# Mutating a minibinder against ribonuclease VapC

The target is ribonuclease VapC from Halobacteria.

Target sequence: MRVFLDTNVFVAAVTSEAEHGPVAVELLDEDHEFVTSLLNLMEMRTVLTKKRRLETERADGIEDEVRSGVEVVVPDASDLRDANALQRETYLYPMGCVILACADGCDATLASFDAELVENGAVTPQSVVED

Starting binder: SPKKPEDMTPEELKEYVKEMSENIQAGIDVYREYIEKKGDKITVWMKEFMKKFLEMLLEIAEEDLGEGNSPSLIKQIRELLEKLQ

Co-folded model of the target and the binder:
Amino acid sequence: MRVFLDTNVFVAAVTSEAEHGPVAVELLDEDHEFVTSLLNLMEMRTVLTKKRRLETERADGIEDEVRSGVEVVVPDASDLRDANALQRETYLYPMGCVILACADGCDATLASFDAELVENGAVTPQSVVED
Amino acid sequence: SPKKPEDMTPEELKEYVKEMSENIQAGIDVYREYIEKKGDKITVWMKEFMKKFLEMLLEIAEEDLGEGNSPSLIKQIRELLEKLQ
Repeated sequence: MRVFLDTNVFVAAVTSEAEHGPVAVELLDEDHEFVTSLLNLMEMRTVLTKKRRLETERADGIEDEVRSGVEVVVPDASDLRDANALQRETYLYPMGCVILACADGCDATLASFDAELVENGAVTPQSVVED
Repeated sequence: SPKKPEDMTPEELKEYVKEMSENIQAGIDVYREYIEKKGDKITVWMKEFMKKFLEMLLEIAEEDLGEGNSPSLIKQIRELLEKLQ
């Protein structure tokens, strides 16, 4: 399937948070067409450098590996209009609305550990994993 | 940007070493379990992803923590890298 990866999937796979690390690794190892947005990669870099204390060069290396296996899209004007409509109908933060709209705009299913995103159209990484 | 180990006070360095060692160990444990479960069935991309991350962890353990503070971590990381060859 075509799976849009939220930032928290990448972060879980590299920081190995006890609850989400194993399923994130399993999801990334499945045979799917993976997509994410440039905004998700920017957020991943911020998490890695600010919260995980990685030097910029090390965070660059991780981003390079993500780009080697994941298609990266840029939200367009249509995605931003759809995100604005979602924001009027939900309590999602603007980033969540943009990511949901972007995933829909590229015909991908958003996979995320974020419960509010799952309540609004995303699926959990566990629901994507076949075992 | 994060404070470098050489610019830390002794107390800051001790806390940094402890916290970073715990984070590295958690990453090792997740990858070890997955490698043991899947073995040669791990995809080429995921092998390269894991290798890149483990190489980064090895660099941190050797350079930032120091071999004297992290010999078990270094050994574990090298063993996983060999399994991913």

Nothing here is measured experimentally; both the structures and the effects on binding are computational predictions.

## Design 1: Y to R at position 34, F to I at position 53

Binder Y34, in helix 1, lies against target V25, E26 and D29, hydrogen bonding to D29. Binder F53, in helix 2, touches target V14 and I62. With both mutations, the binder is predicted to bind more tightly, and this becomes the working design.

Both new residues keep those neighbours, and R34 forms a salt bridge with D29. A positive charge plausibly suits this acidic patch, though neither mutation is tested alone.

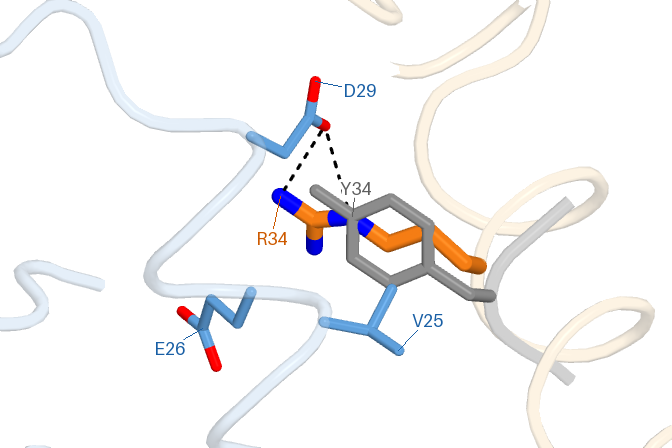
Y to R at position 34 beside target V25, E26 and D29, with the old side chain gray, the new one orange and target residues blue. Throughout, dashed lines are the polar contacts of just the one model drawn; the discussion ignores those that don't recur across predictions.

## Design 2: Y to P at position 31, W to F at position 45

Binder Y31 touches target V25 and hydrogen bonds to the A13 backbone. Binder W45 sits among target L28, F34, G69 and V70, hydrogen bonding to S68 and the E65 backbone. Following these mutations, predicted binding is far weaker, and both are dropped.

No reliable pose emerges. Proline probably distorts helix 1, and neither new side chain can supply the old hydrogen bonds.

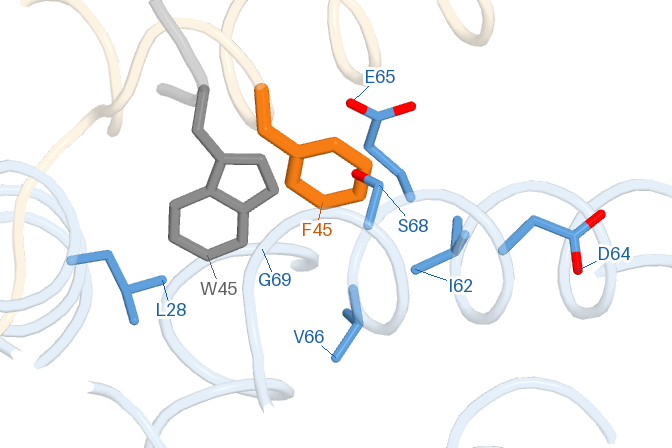
W to F at position 45, overlaid on the earlier pose near target L28, E65 and S68.

## Design 3: P to Y at position 2, T to S at position 43

In the binder's loops, P2 touches target R53, while T43 contacts and hydrogen bonds to target D29. The pair is roughly neutral for predicted affinity and is not kept.

Y2 reaches target R53, L54 and E55, while S43 keeps the hydrogen bonds but loses the packing. A gain and a loss may cancel.

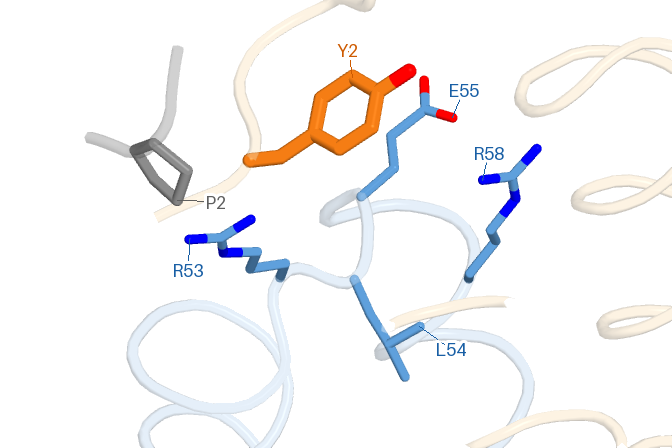
P to Y at position 2 near target R53, L54 and E55, with the old binder overlaid on the new pose.

## Design 4: M to L at position 8, M to F at 46, I to Y at 53, M to Y at 56

Binder M8 has no steady contact. M46 touches target V25, L28 and D29; I53 touches target V14 and I62; M56 touches target L54, R58 and I62. The outcome is a large predicted loss of binding, so the working design stands.

L8 remains unengaged and F46 keeps its neighbours. Y53 and Y56 hydrogen bond to the target backbone at V14 and R52 respectively, but both leave I62, and binder W45 loses its hydrogen bonds. Three added rings may stop helix 2 from seating properly.

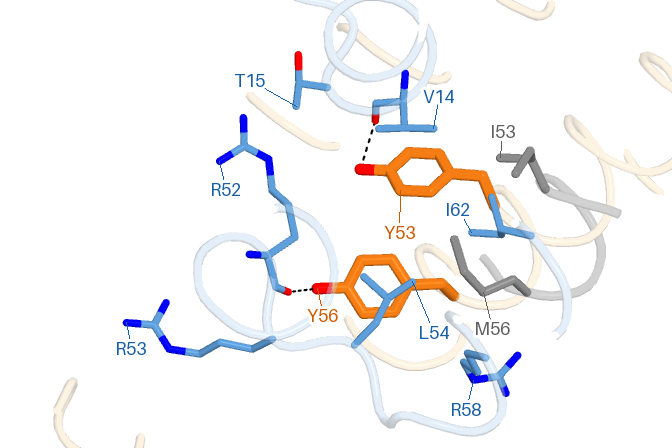
M to Y at position 56 and I to Y at position 53, near target V14, R52 and I62.

## Design 5: W to F at position 45

Binder W45 occupies the target's L28, F34, G69 and V70 pocket, making two hydrogen bonds. Introduced alone, phenylalanine severely impairs predicted binding and is rejected.

The binder cannot be placed with confidence, suggesting that it depends here on the indole's size, its hydrogen bonding, or both.

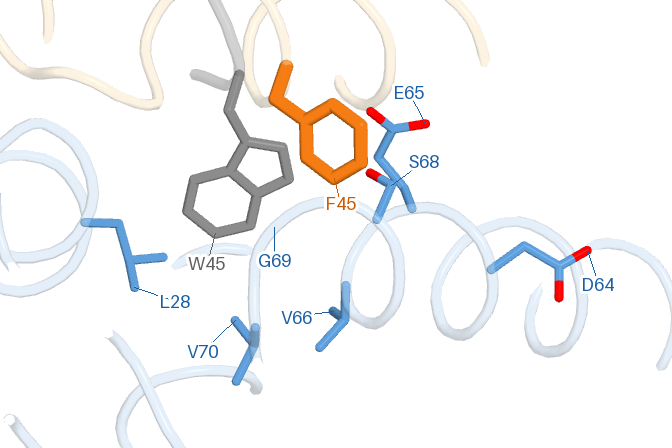
W to F at position 45, overlaid on the earlier pose near target L28, S68 and V70.

## Design 6: M to I at position 46, E to L at 48, K to V at 52, E to K at 63

Binder M46 touches target V25, L28 and D29. E48 sits near the like-charged target E65, K52 lies against target G61 and E65, and E63 grazes target R58. Here the mutations sharply lower predicted binding, and none is kept.

There is no trustworthy pose to inspect. Removing a positive charge near E65 while adding one near R58 could spoil the charge match.

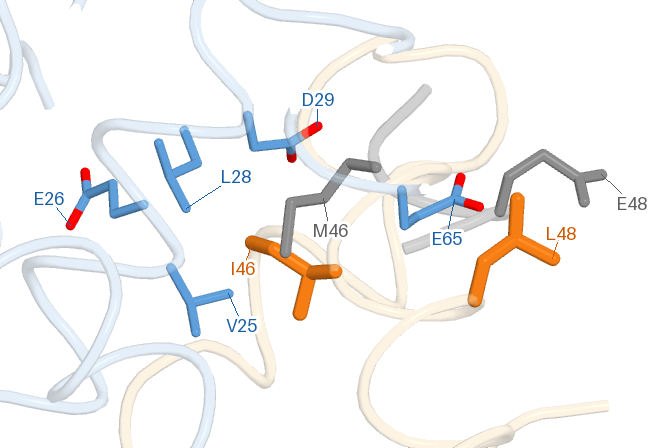
M to I at position 46 and E to L at position 48, overlaid on the earlier pose near target L28, D29 and E65.

## Design 7: A to S at position 26, K to R at 38, I to L at 42, M to I at 56

Binder A26 grazes target S16, K38 and I42 just reach target D29, and M56 touches target L54, R58 and I62. Once mutated, the binder is predicted to bind more tightly, and all four changes enter the working design.

S26 hydrogen bonds to the S16 backbone, and R38 forms a salt bridge with D29. L42 stays marginal, I56 gives up L54, and binder E59 pairs with target R58. The added polar contacts are a likely reason, though the credit cannot be divided.

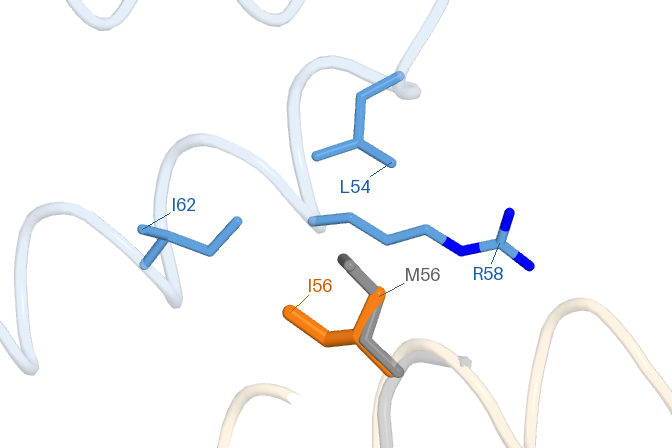
M to I at position 56 beside target L54, R58 and I62.

## Design 8: M to A at position 46, I to M at position 56

Binder M46 now touches target L28 and D29, and I56 touches target R58 and I62. Following these mutations, predicted binding is about as strong as before, and neither is kept.

A46 loses L28 while M56 regains L54. Either the effects offset each other or neither contact matters much.

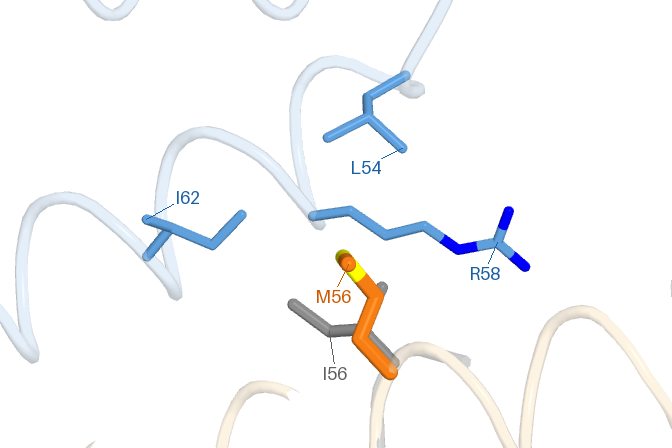
I to M at position 56 beside target L54, R58 and I62.

## Design 9: W to F at position 45

In the updated working design, binder W45 retains its pocket and its hydrogen bonds to target E65 and S68. The substitution greatly reduces predicted affinity and is discarded.

Again no dependable pose results, so the contacts added in design 7 apparently cannot compensate.

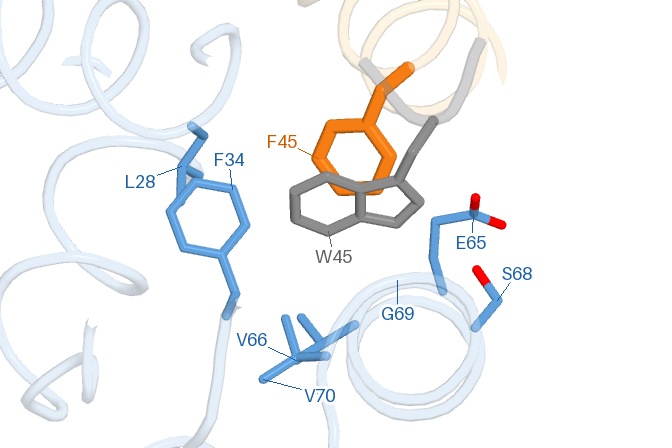
W to F at position 45, overlaid on the earlier pose near target L28, F34 and S68.

## Design 10: E to I at position 48

Binder E48 lies close to another acid, target E65. The outcome of placing isoleucine there is no real change in predicted binding, so glutamate stays.

I48 only brushes E65, and binder F49 loses contact with that residue. Any repulsion relieved is probably small, or offset by the lost packing.

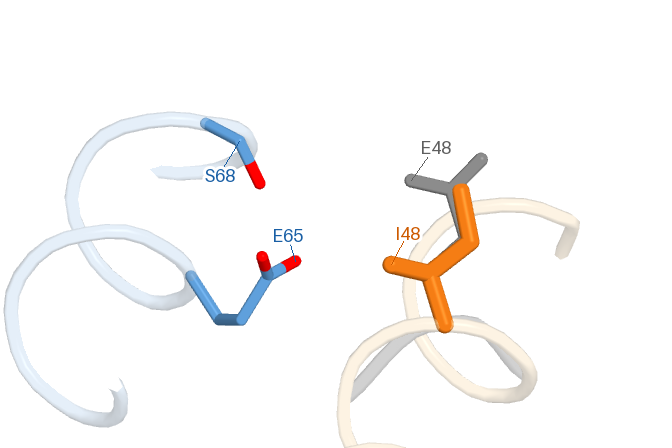
E to I at position 48 near target E65 and S68.

## Design 11: P to Y at position 2

Binder P2 touches only target R53. Introduced alone, tyrosine improves predicted binding and joins the working design.

Y2 spreads across target R53, L54 and E55, probably giving the binder's N-terminal loop a better hold. The same contacts bring no net gain in design 3, where serine at 43 or the different background may mask the benefit.

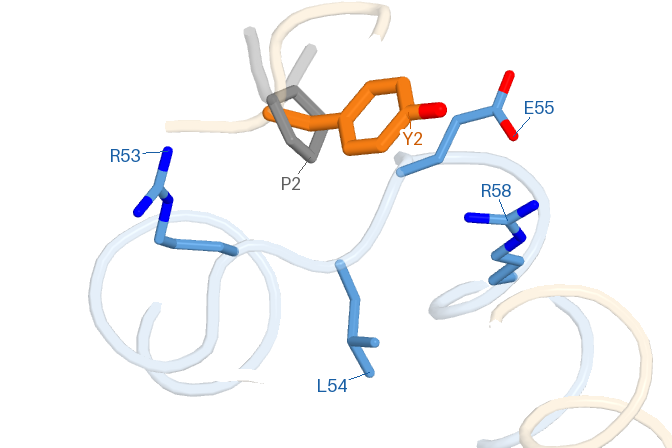
P to Y at position 2 beside target R53, L54 and E55.

## Design 12: R to Y at position 38, K to H at 52, I to A at 60, D to T at 64

Binder R38 pairs with target D29, and K52 touches target G61 and E65. Binder I60 rests against target R58, with which D64 forms a salt bridge. Here the mutations lower predicted binding steeply, and all are dropped.

The pose is uncertain, but removing the charges behind two salt bridges and shrinking I60 is a plausible cause.

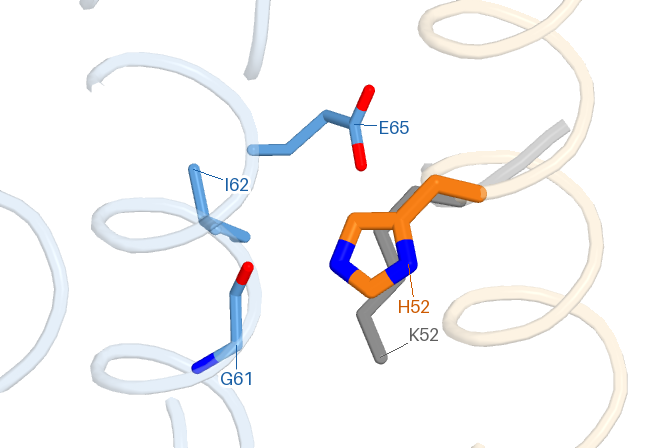
K to H at position 52, overlaid on the earlier pose near target G61, I62 and E65.

## Design 13: W to F at position 45

Binder W45 still fills its pocket and hydrogen bonds to target E65 and S68. With phenylalanine in place, the binder is predicted to bind about as before; the working design keeps tryptophan.

F45 touches target L28, F34, G69 and V70 without either hydrogen bond, and binder S1 gains a backbone hydrogen bond to target K50. Only Y2 distinguishes this from design 9, so a better anchored N terminus may make the loss tolerable.

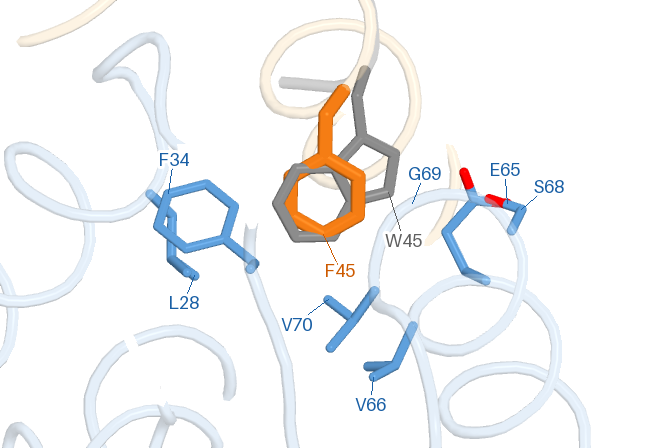
W to F at position 45 among target L28, F34, G69 and V70.

## Design 14: M to L at position 8

Binder M8, in the N-terminal loop, only brushes target R53. Following the change to leucine, predicted binding is weaker, so methionine stays.

L8 makes no steady contact. So small a difference hardly explains the result; perhaps methionine helps position the loop carrying Y2.

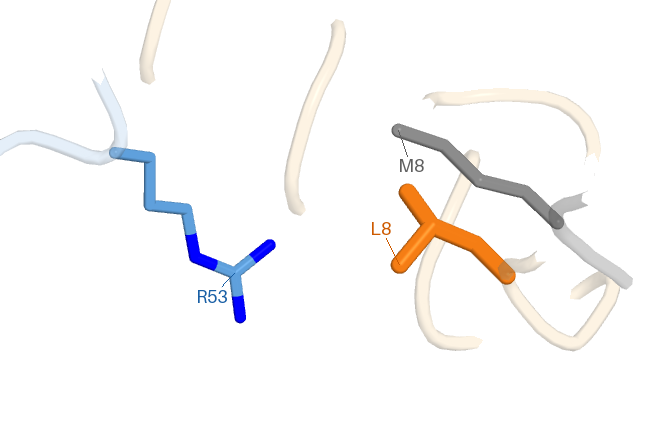
M to L at position 8 near target R53.

## Design 15: M to A at position 46, K to H at position 52

Binder M46 touches target L28 and D29, and K52 touches target G61 and E65. The pair is about neutral for predicted affinity and is not carried forward.

A46 again loses L28, while H52 keeps both neighbours and hydrogen bonds to E65. A second neutral result with alanine suggests that position 46 need not be large.

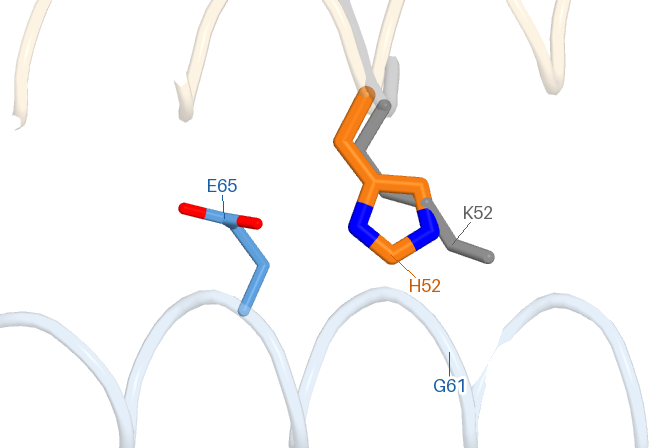
K to H at position 52 beside target G61 and E65.

## Design 16: Y to L at position 31

Binder Y31 hydrogen bonds to the target's A13 backbone and rests against V25. The outcome of substituting leucine is a large predicted loss of binding, and tyrosine stays.

L31 scarcely reaches V25 and cannot make the hydrogen bond. Binder Y2 also loses target L54 and E55, and binder V30 loses target S16, suggesting that Y31 helps seat the wider interface.

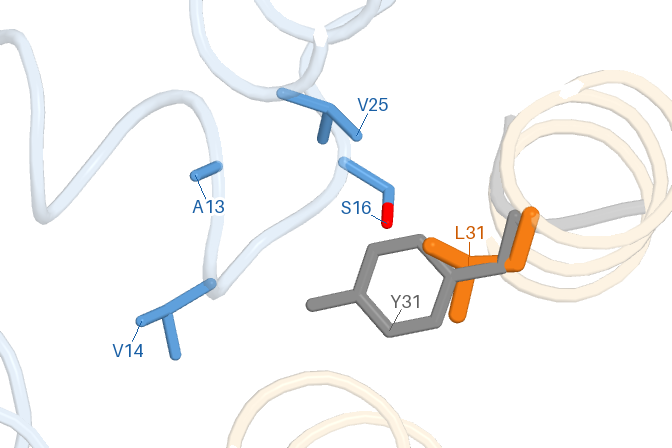
Y to L at position 31 near target A13, S16 and V25.

## Design 17: K to Y at position 52

Binder K52 lies along target G61 and E65. Introducing tyrosine impairs predicted binding, so lysine is retained.

Y52 keeps both contacts and adds target I62. The extra packing may not repay the loss of positive charge near E65, where histidine at least offers a hydrogen bond.

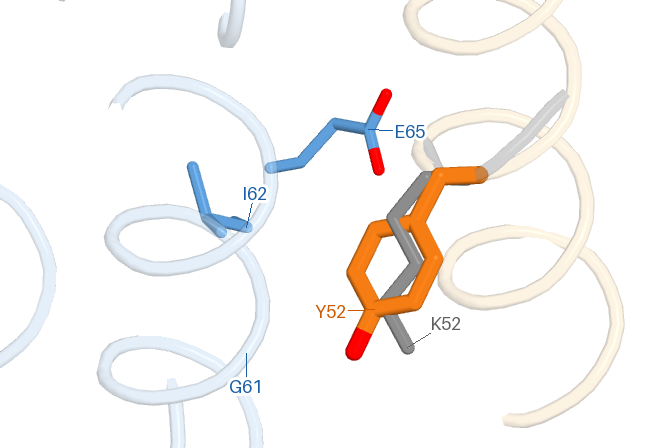
K to Y at position 52 beside target G61, I62 and E65.

## What this target wants from a binder

The best overall is design 11, which combines Y2 with the mutations of designs 1 and 7 and is predicted to bind far better than the start.

Final binder: SYKKPEDMTPEELKEYVKEMSENIQSGIDVYRERIEKRGDKLTVWMKEFMKKILEILLEIAEEDLGEGNSPSLIKQIRELLEKLQ

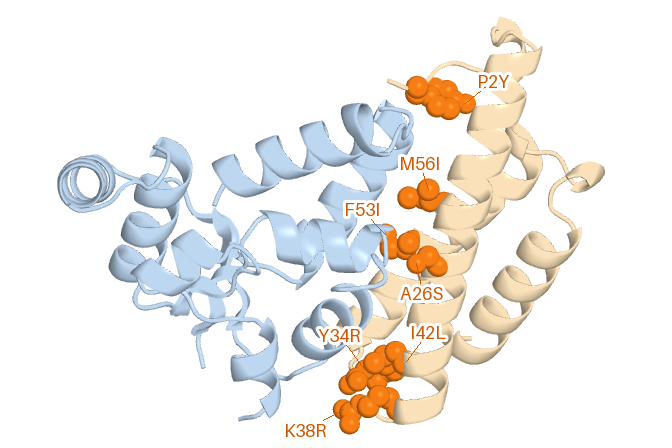
The final complex, with the target pale blue, the binder pale orange and side chains that differ from the start as orange spheres.

The predictions favor three aromatic anchors on the binder: Y31 reaching the target's A13 backbone, W45 in the pocket by target L28 and F34, and Y2 across target R53 to E55. Hydrophobic binder residues F49, I53 and I56 cover the patch around target V14 and I62.

They also favor complementary charges around this core: arginines at 34 and 38 facing target D29, acids at 59, 63 and 64 around target R58, and lysine, or perhaps histidine, at 52 beside target E65. Most of that evidence comes from grouped mutations. Binder position 48 tolerates isoleucine, and 46 appears to accept alanine.

The predictions argue against leucine at 8 or 31, tyrosine at 52, crowding helix 2 with several new rings, and stripping several charge pairs at once. Proline at 31 is suspect, though never tested alone, and phenylalanine at 45 is tolerated only once Y2 is present.